Mutating a minibinder against an SGNH/GDSL hydrolase

The target is an SGNH/GDSL hydrolase family protein from the Terrabacteria group.

Target sequence: MRFVAIGDSFTEGVGDVLPDGRERGWADLAAQGWADAAGHPIQYANLAIRGKLAWPIVEEQLEPALALRPTHLSFNGGGNDMLRPRTDVEHIADAFSRVLRRCDVEGVTMILLSGANPSGQLPMGSLVQRRGDLLSEAVLRRVEDRPDVIRALNWPDRELSRG

Starting binder sequence: MTEAEAFLKALDIAEEDAKKGIFKSSDIDDLNGYIDKPDKEIGNFKHPIKQIRAQKKEVKKQL

Every structure and outcome here is a model's prediction, and none comes from an experiment.

1. Q: Does predicted binding survive the binder mutation Pro38→Ala intact? A: No, it weakens sharply, and the starting design remains the reference, the best design so far. Pro38 sits in a loop with no lasting target contact, yet the variant cannot be placed reliably on the target. Contacts do not explain this; perhaps proline's rigid ring holds the loop in shape.

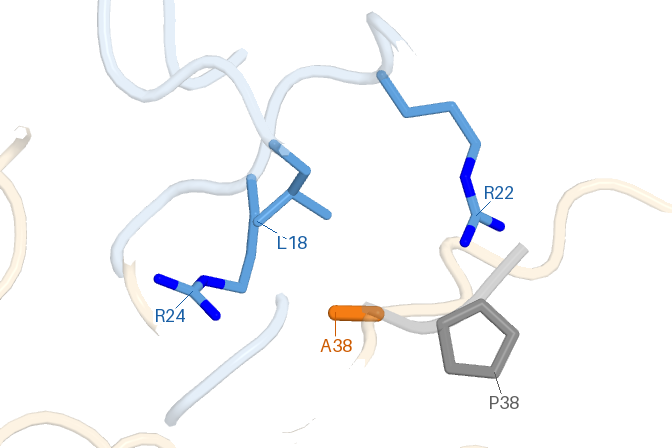
Pro38→Ala near target Leu18, Arg22 and Arg24, with the old side chain gray, the new one orange and the target's residues blue. These views use one predicted model apiece and draw its polar contacts as dashes; only those that persist from model to model count as bonds in the text.

2. Q: Is the Phe23→Gln variant predicted to be a stronger binder? A: No, a far weaker one. From the binder's first strand, Phe23 rests against target Arg24, Asp28, Leu29 and Gln32. Glutamine only grazes target Leu18 and Arg22, the binder shifts, and its Asp17 and Lys24 lose their hydrogen bonds to target Gln32. The nonpolar ring probably anchors this region as a flexible amide cannot.

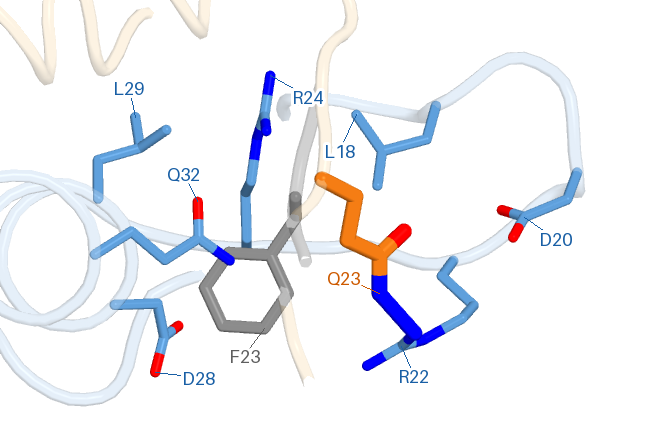
Phe23→Gln with target Leu18, Arg22, Arg24, Asp28, Leu29 and Gln32.

3. Q: Is Asp17→Val with Ser26→Thr expected to be affinity-enhancing or affinity-reducing? A: Expected to be strongly reducing. Asp17, in the binder's first helix, hydrogen-bonds to target Gln32 despite the like charge of target Asp36 nearby, while binder loop residue Ser26 just brushes target Pro41. The variant has no dependable bound arrangement. Valine's inability to make that hydrogen bond may matter, but neither mutation is isolated.

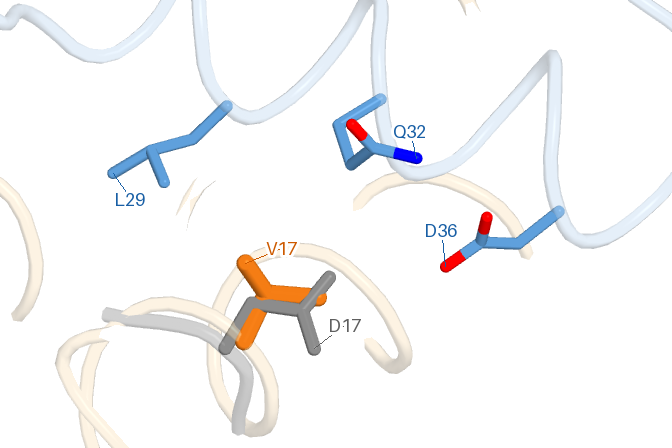
Asp17→Val with target Leu29, Gln32 and Asp36.

4. Q: Could Glu3→Arg with Gln55→Ser weaken the interaction with the target? A: Yes, the pair is predicted to weaken it greatly. In the first helix, Arg3 trades a hydrogen bond to target His72 for a salt bridge with target Asp148. In the second, the short Ser55 hydrogen-bonds to the backbone of target Ala152 but no longer reaches target Trp26 and Leu113. Either loss could be responsible.

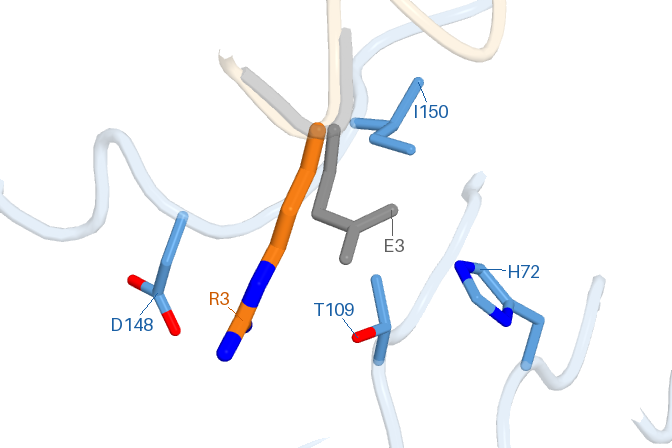
Glu3→Arg with target His72, Thr109, Asp148 and Ile150.

5. Q: Does modelled binding survive Leu31→Glu intact? A: No, it weakens. Binder loop residue Leu31 lies across target strand residues Arg2, Gln43, Tyr44 and Ala45, and its backbone pairs with that of Tyr44. Glutamate holds none of these contacts, even with an arginine on offer, so the patch seems to prefer a nonpolar side chain.

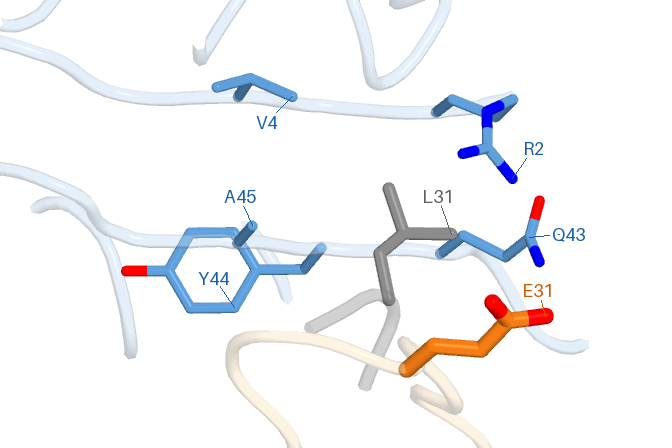
Leu31→Glu with target Arg2, Gln43, Tyr44 and Ala45.

6. Q: Is the Ala4→Leu variant a stronger binder? A: No, it is predicted to be weaker. Ala4, in the first helix, hardly reaches target Ile150. Leucine settles against it, as does binder Val59, but binder Glu3 loses that contact and binder Ile35 leaves target Tyr44. The added bulk may displace useful packing.

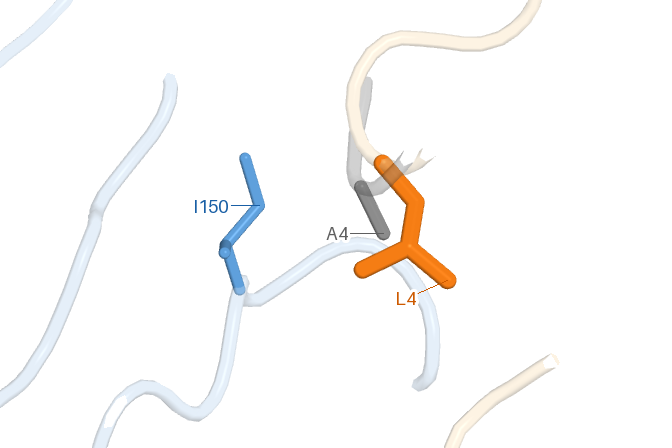
Ala4→Leu beside target Ile150.

7. Q: Is Glu3→Asp with Phe7→Tyr expected to be affinity-enhancing or affinity-reducing? A: Expected to be enhancing, and this variant becomes the reference. In the first helix, the shorter Asp3 keeps the negative charge and hydrogen-bonds to target Thr109 instead of His72. Tyr7 stays against the hydrophobic target residues Trp34, Ile111 and Ile150 but leaves Trp26. The pair may fit this surface more comfortably, though neither mutation can take the credit alone.

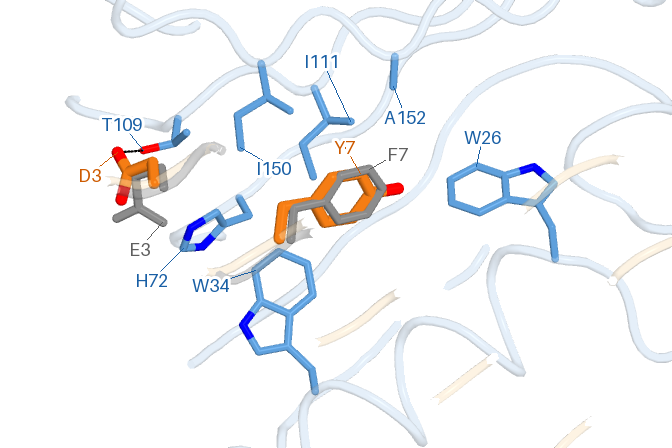
Glu3→Asp and Phe7→Tyr with target Trp26, Trp34, His72, Thr109, Ile111 and Ile150.

8. Q: Could Pro48→Ala weaken the interaction with the target? A: Unlikely; it is predicted to strengthen it, and Ala48 joins the reference. Near the start of the second helix, Pro48 touches target Asp16, Gly25 and Leu29. Alanine keeps the Gly25 contact and makes a backbone hydrogen bond to Asp16, as binder Lys46 now does too. Proline has no backbone NH, so supplying one plausibly lets the helix end hold the target's carboxylate better.

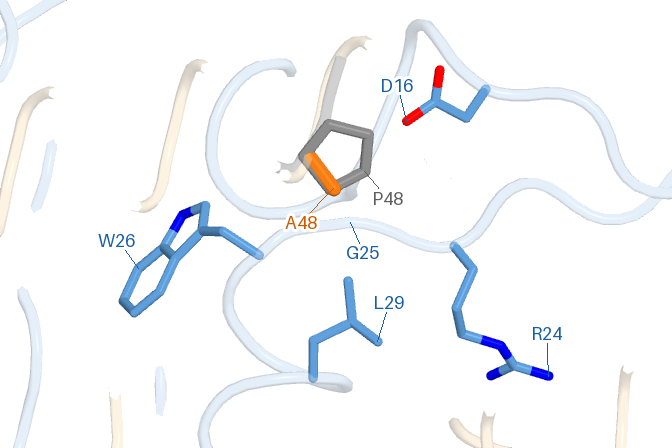
Pro48→Ala with target Asp16, Gly25 and Leu29.

9. Q: Does predicted binding survive Asp36→Glu intact? A: Yes, intact but no better, so the reference stays. Binder loop residue Asp36 only skims target Arg22, whereas the longer glutamate lies against it and forms a salt bridge. The cost of ordering a flexible side chain and shedding its water may cancel the attraction.

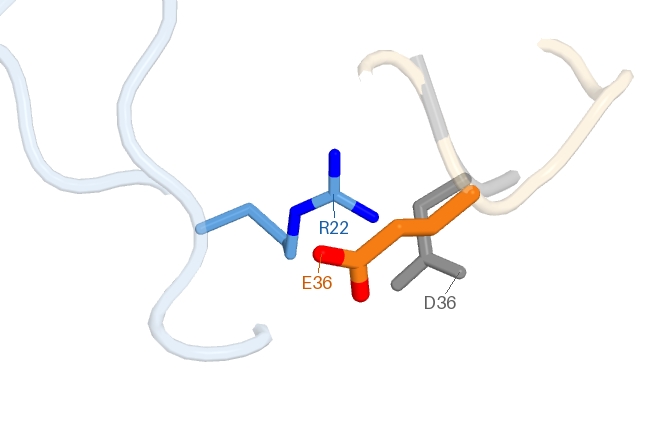
Asp36→Glu beside target Arg22.

10. Q: Is the Glu58→Phe variant a stronger binder? A: No, it is predicted to bind about as well and is not kept. Glu58, in the second helix, contacts target Ala152 and Leu153, and the ring adds target Leu140, Arg151 and Pro156. Why the broader footprint brings no gain is not evident from the contacts.

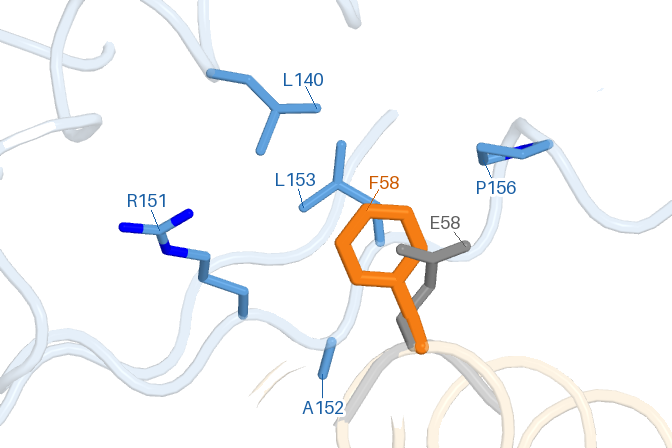
Glu58→Phe with target Leu140, Arg151, Ala152, Leu153 and Pro156.

11. Q: Is Ala54→Pro expected to be affinity-enhancing or affinity-reducing? A: Expected to be neither, and alanine stays. Both residues meet target Asn154, Asp157 and Leu160 from the second helix. Elsewhere, binder Asp3 and His47 gain hydrogen bonds while binder Asp17 and Ile22 lose theirs to target Gln32. Proline often strains a helix, but here the changes appear to balance.

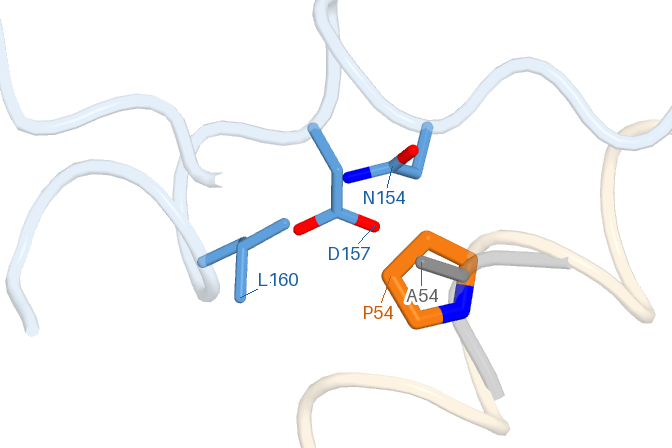
Ala54→Pro with target Asn154, Asp157 and Leu160.

12. Q: Could Leu31→Ile with Gln51→Gly weaken the interaction with the target? A: Unlikely; predicted binding stays similar, and the reference is unchanged. Ile31, still nonpolar, preserves leucine's contacts and adds target Ala45. In the second helix, Gly51 gives up glutamine's packing and hydrogen bonds with target Phe10 and Trp26. Either these contribute little, or gains elsewhere, such as binder His47 meeting target Asp16 more fully, offset them.

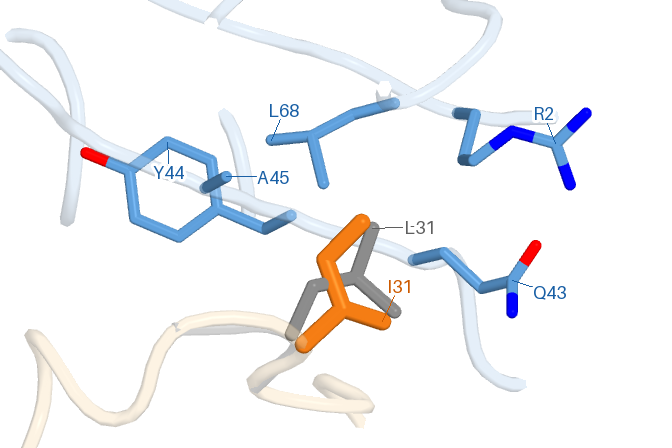
Leu31→Ile with target Arg2, Gln43, Tyr44 and Ala45.

13. Q: Does computed binding survive Gln51→Tyr intact? A: No, it weakens. Tyrosine still touches target Phe10 and Trp26 and adds Ala116 and Leu160, but lacks glutamine's hydrogen bonds to the target backbone. Binder Ala54 also leaves target Asn154, and binder Val59 loses its backbone bond to target Arg151. Since glycine is tolerated here alongside Ile31, a bulky ring nudging the helix seems a likelier cause than the missing amide.

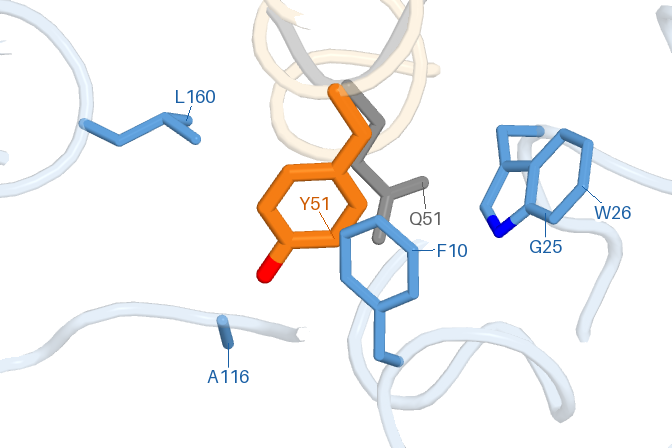
Gln51→Tyr with target Phe10, Trp26, Ala116 and Leu160.

14. Q: Is the His47→Phe variant a stronger binder? A: No, its modelled binding is about the same, and histidine stays. At the start of the second helix, both residues touch target Gly15 and hydrogen-bond through their backbone to target Asp16. That bond needs no particular side chain, and phenylalanine's extra contact with target Leu160 apparently adds little.

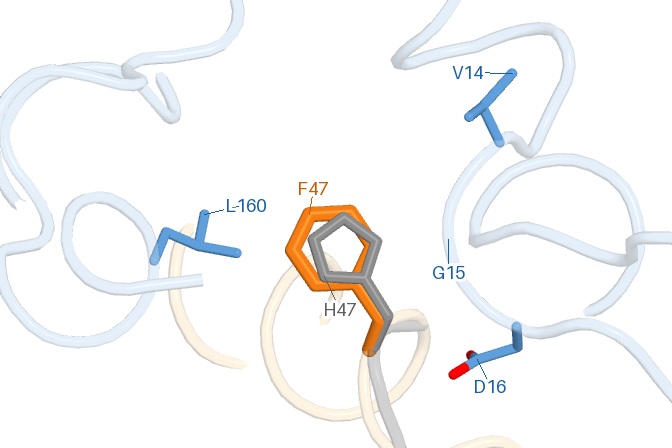
His47→Phe with target Gly15, Asp16 and Leu160.

15. Q: Is Ser26→Leu expected to be affinity-enhancing or affinity-reducing? A: Expected to be neither, so serine stays. Ser26 makes only glancing contact with target Pro41 from its loop, and leucine finds no lasting partner. This tolerance hints, without proving it, that Asp17→Val is the damaging half of variant 3.

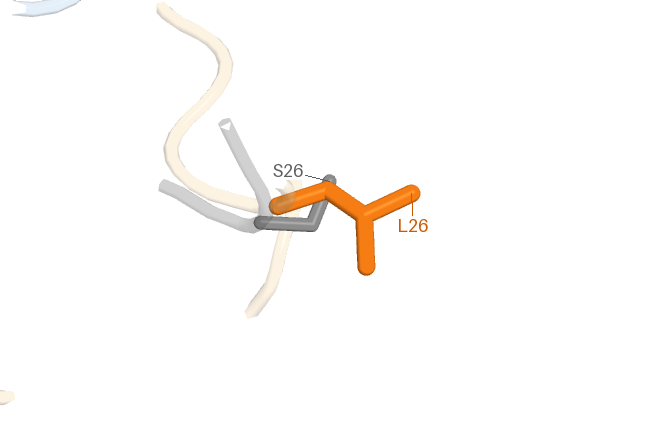
Ser26→Leu, with no target residue near enough to draw.

16. Q: Could Phe23→Tyr with His47→Arg weaken the interaction with the target? A: Yes, the prediction is that it does. Both new residues keep the old contacts, but elsewhere binder Asn32 and Lys46 lose hydrogen bonds to target Asn46 and Asp16, respectively, and binder Tyr34 leaves target Asp28. The added hydroxyl or the new positive charge might unsettle the fit; the contacts cannot say which.

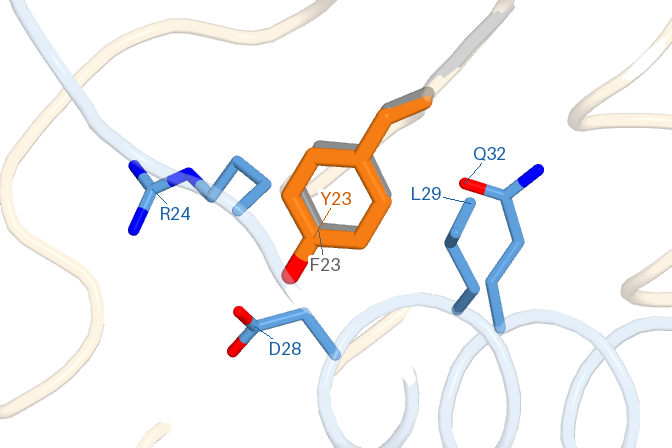
Phe23→Tyr with target Arg24, Asp28, Leu29 and Gln32.

17. Q: Does predicted binding survive His47→Glu intact? A: Yes, intact, though with no gain to carry forward. Glu47 keeps the contact with target Gly15 and the backbone bond to target Asp16, and even leans on that like-charged residue. Binder Gln51 loses its hydrogen bonds to target Phe10 and Trp26, another sign that they may be dispensable.

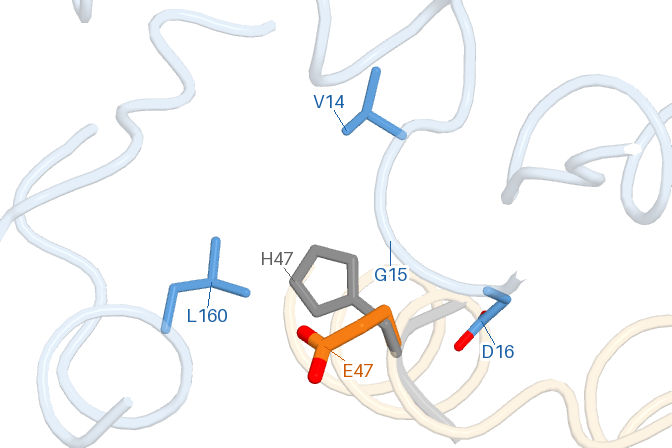
His47→Glu with target Val14, Gly15 and Asp16.

18. Q: Is the Tyr34→Lys variant a stronger binder? A: No, it is expected to bind about as well, and tyrosine stays. Binder loop residue Tyr34 lies against target Glu12, Asp28 and Asn46, with hydrogen bonds to target Glu12 and Arg22. Lysine retains only the Asn46 contact. Its charge might suit the acidic surroundings, but the contacts leave the tolerance unexplained.

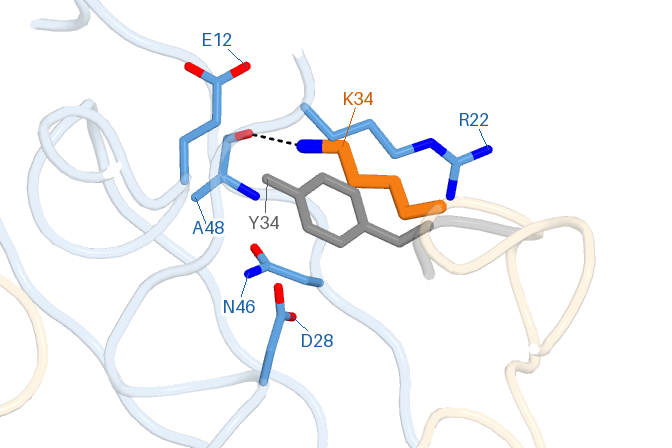
Tyr34→Lys with target Glu12, Arg22, Asp28 and Asn46.

19. Q: Is Asp36→Asn with Ile42→Val expected to be affinity-enhancing or affinity-reducing? A: Expected to be neither, and the reference stands. The neutral Asn36 loses a faint contact with target Arg22, while Val42, in the binder's third strand, grazes target Pro19 just as isoleucine does. Both positions seem too peripheral for such modest changes to matter.

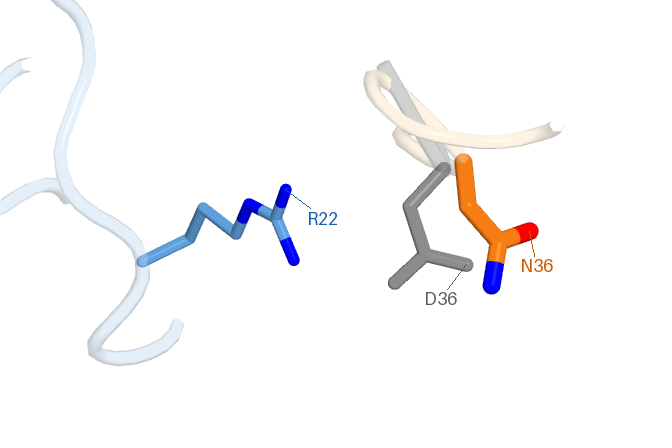
Asp36→Asn near target Arg22.

The best design overall is variant 8, which carries Glu3→Asp, Phe7→Tyr and Pro48→Ala. It is predicted to bind far better than the starting design, and its interface is modelled with confidence.

Final binder sequence: MTDAEAYLKALDIAEEDAKKGIFKSSDIDDLNGYIDKPDKEIGNFKHAIKQIRAQKKEVKKQL

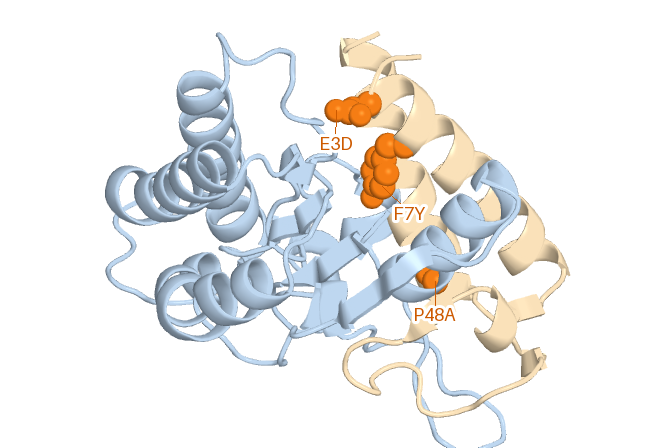
The whole final complex, with the target pale blue, the binder pale orange and the side chains that differ from the start as orange spheres.

What, then, does this target want? In the binder's first helix, the predictions favor Asp3 and Tyr7 together: a short acid beside target Thr109 and an aromatic ring on target Trp34, Ile111 and Ile150. At the start of the second helix they favor alanine over proline at 48, apparently to offer target Asp16 a backbone NH.

They also favor keeping the binder's Phe23 against the target helix bearing Leu29 and Gln32, a branched nonpolar residue at 31 beside target Tyr44, and proline at 38, although it makes no lasting contact. Binder Asp17 and Gln55 are probably worth keeping too, though that evidence comes only from paired mutations.

The predictions disfavor glutamine at binder position 23, glutamate at 31 and extra bulk at 4 or 51, as well as Arg3 with Ser55 and Tyr23 with Arg47. Binder positions 34, 36, 42, 54 and 58 accept the mutations tried without benefit, as do 26 with leucine and 47 with phenylalanine or glutamate. An added salt bridge or a wider footprint does not by itself raise predicted affinity here, so the safer course is to preserve the nonpolar anchors and the backbone hydrogen bonds to target Asp16 and Tyr44.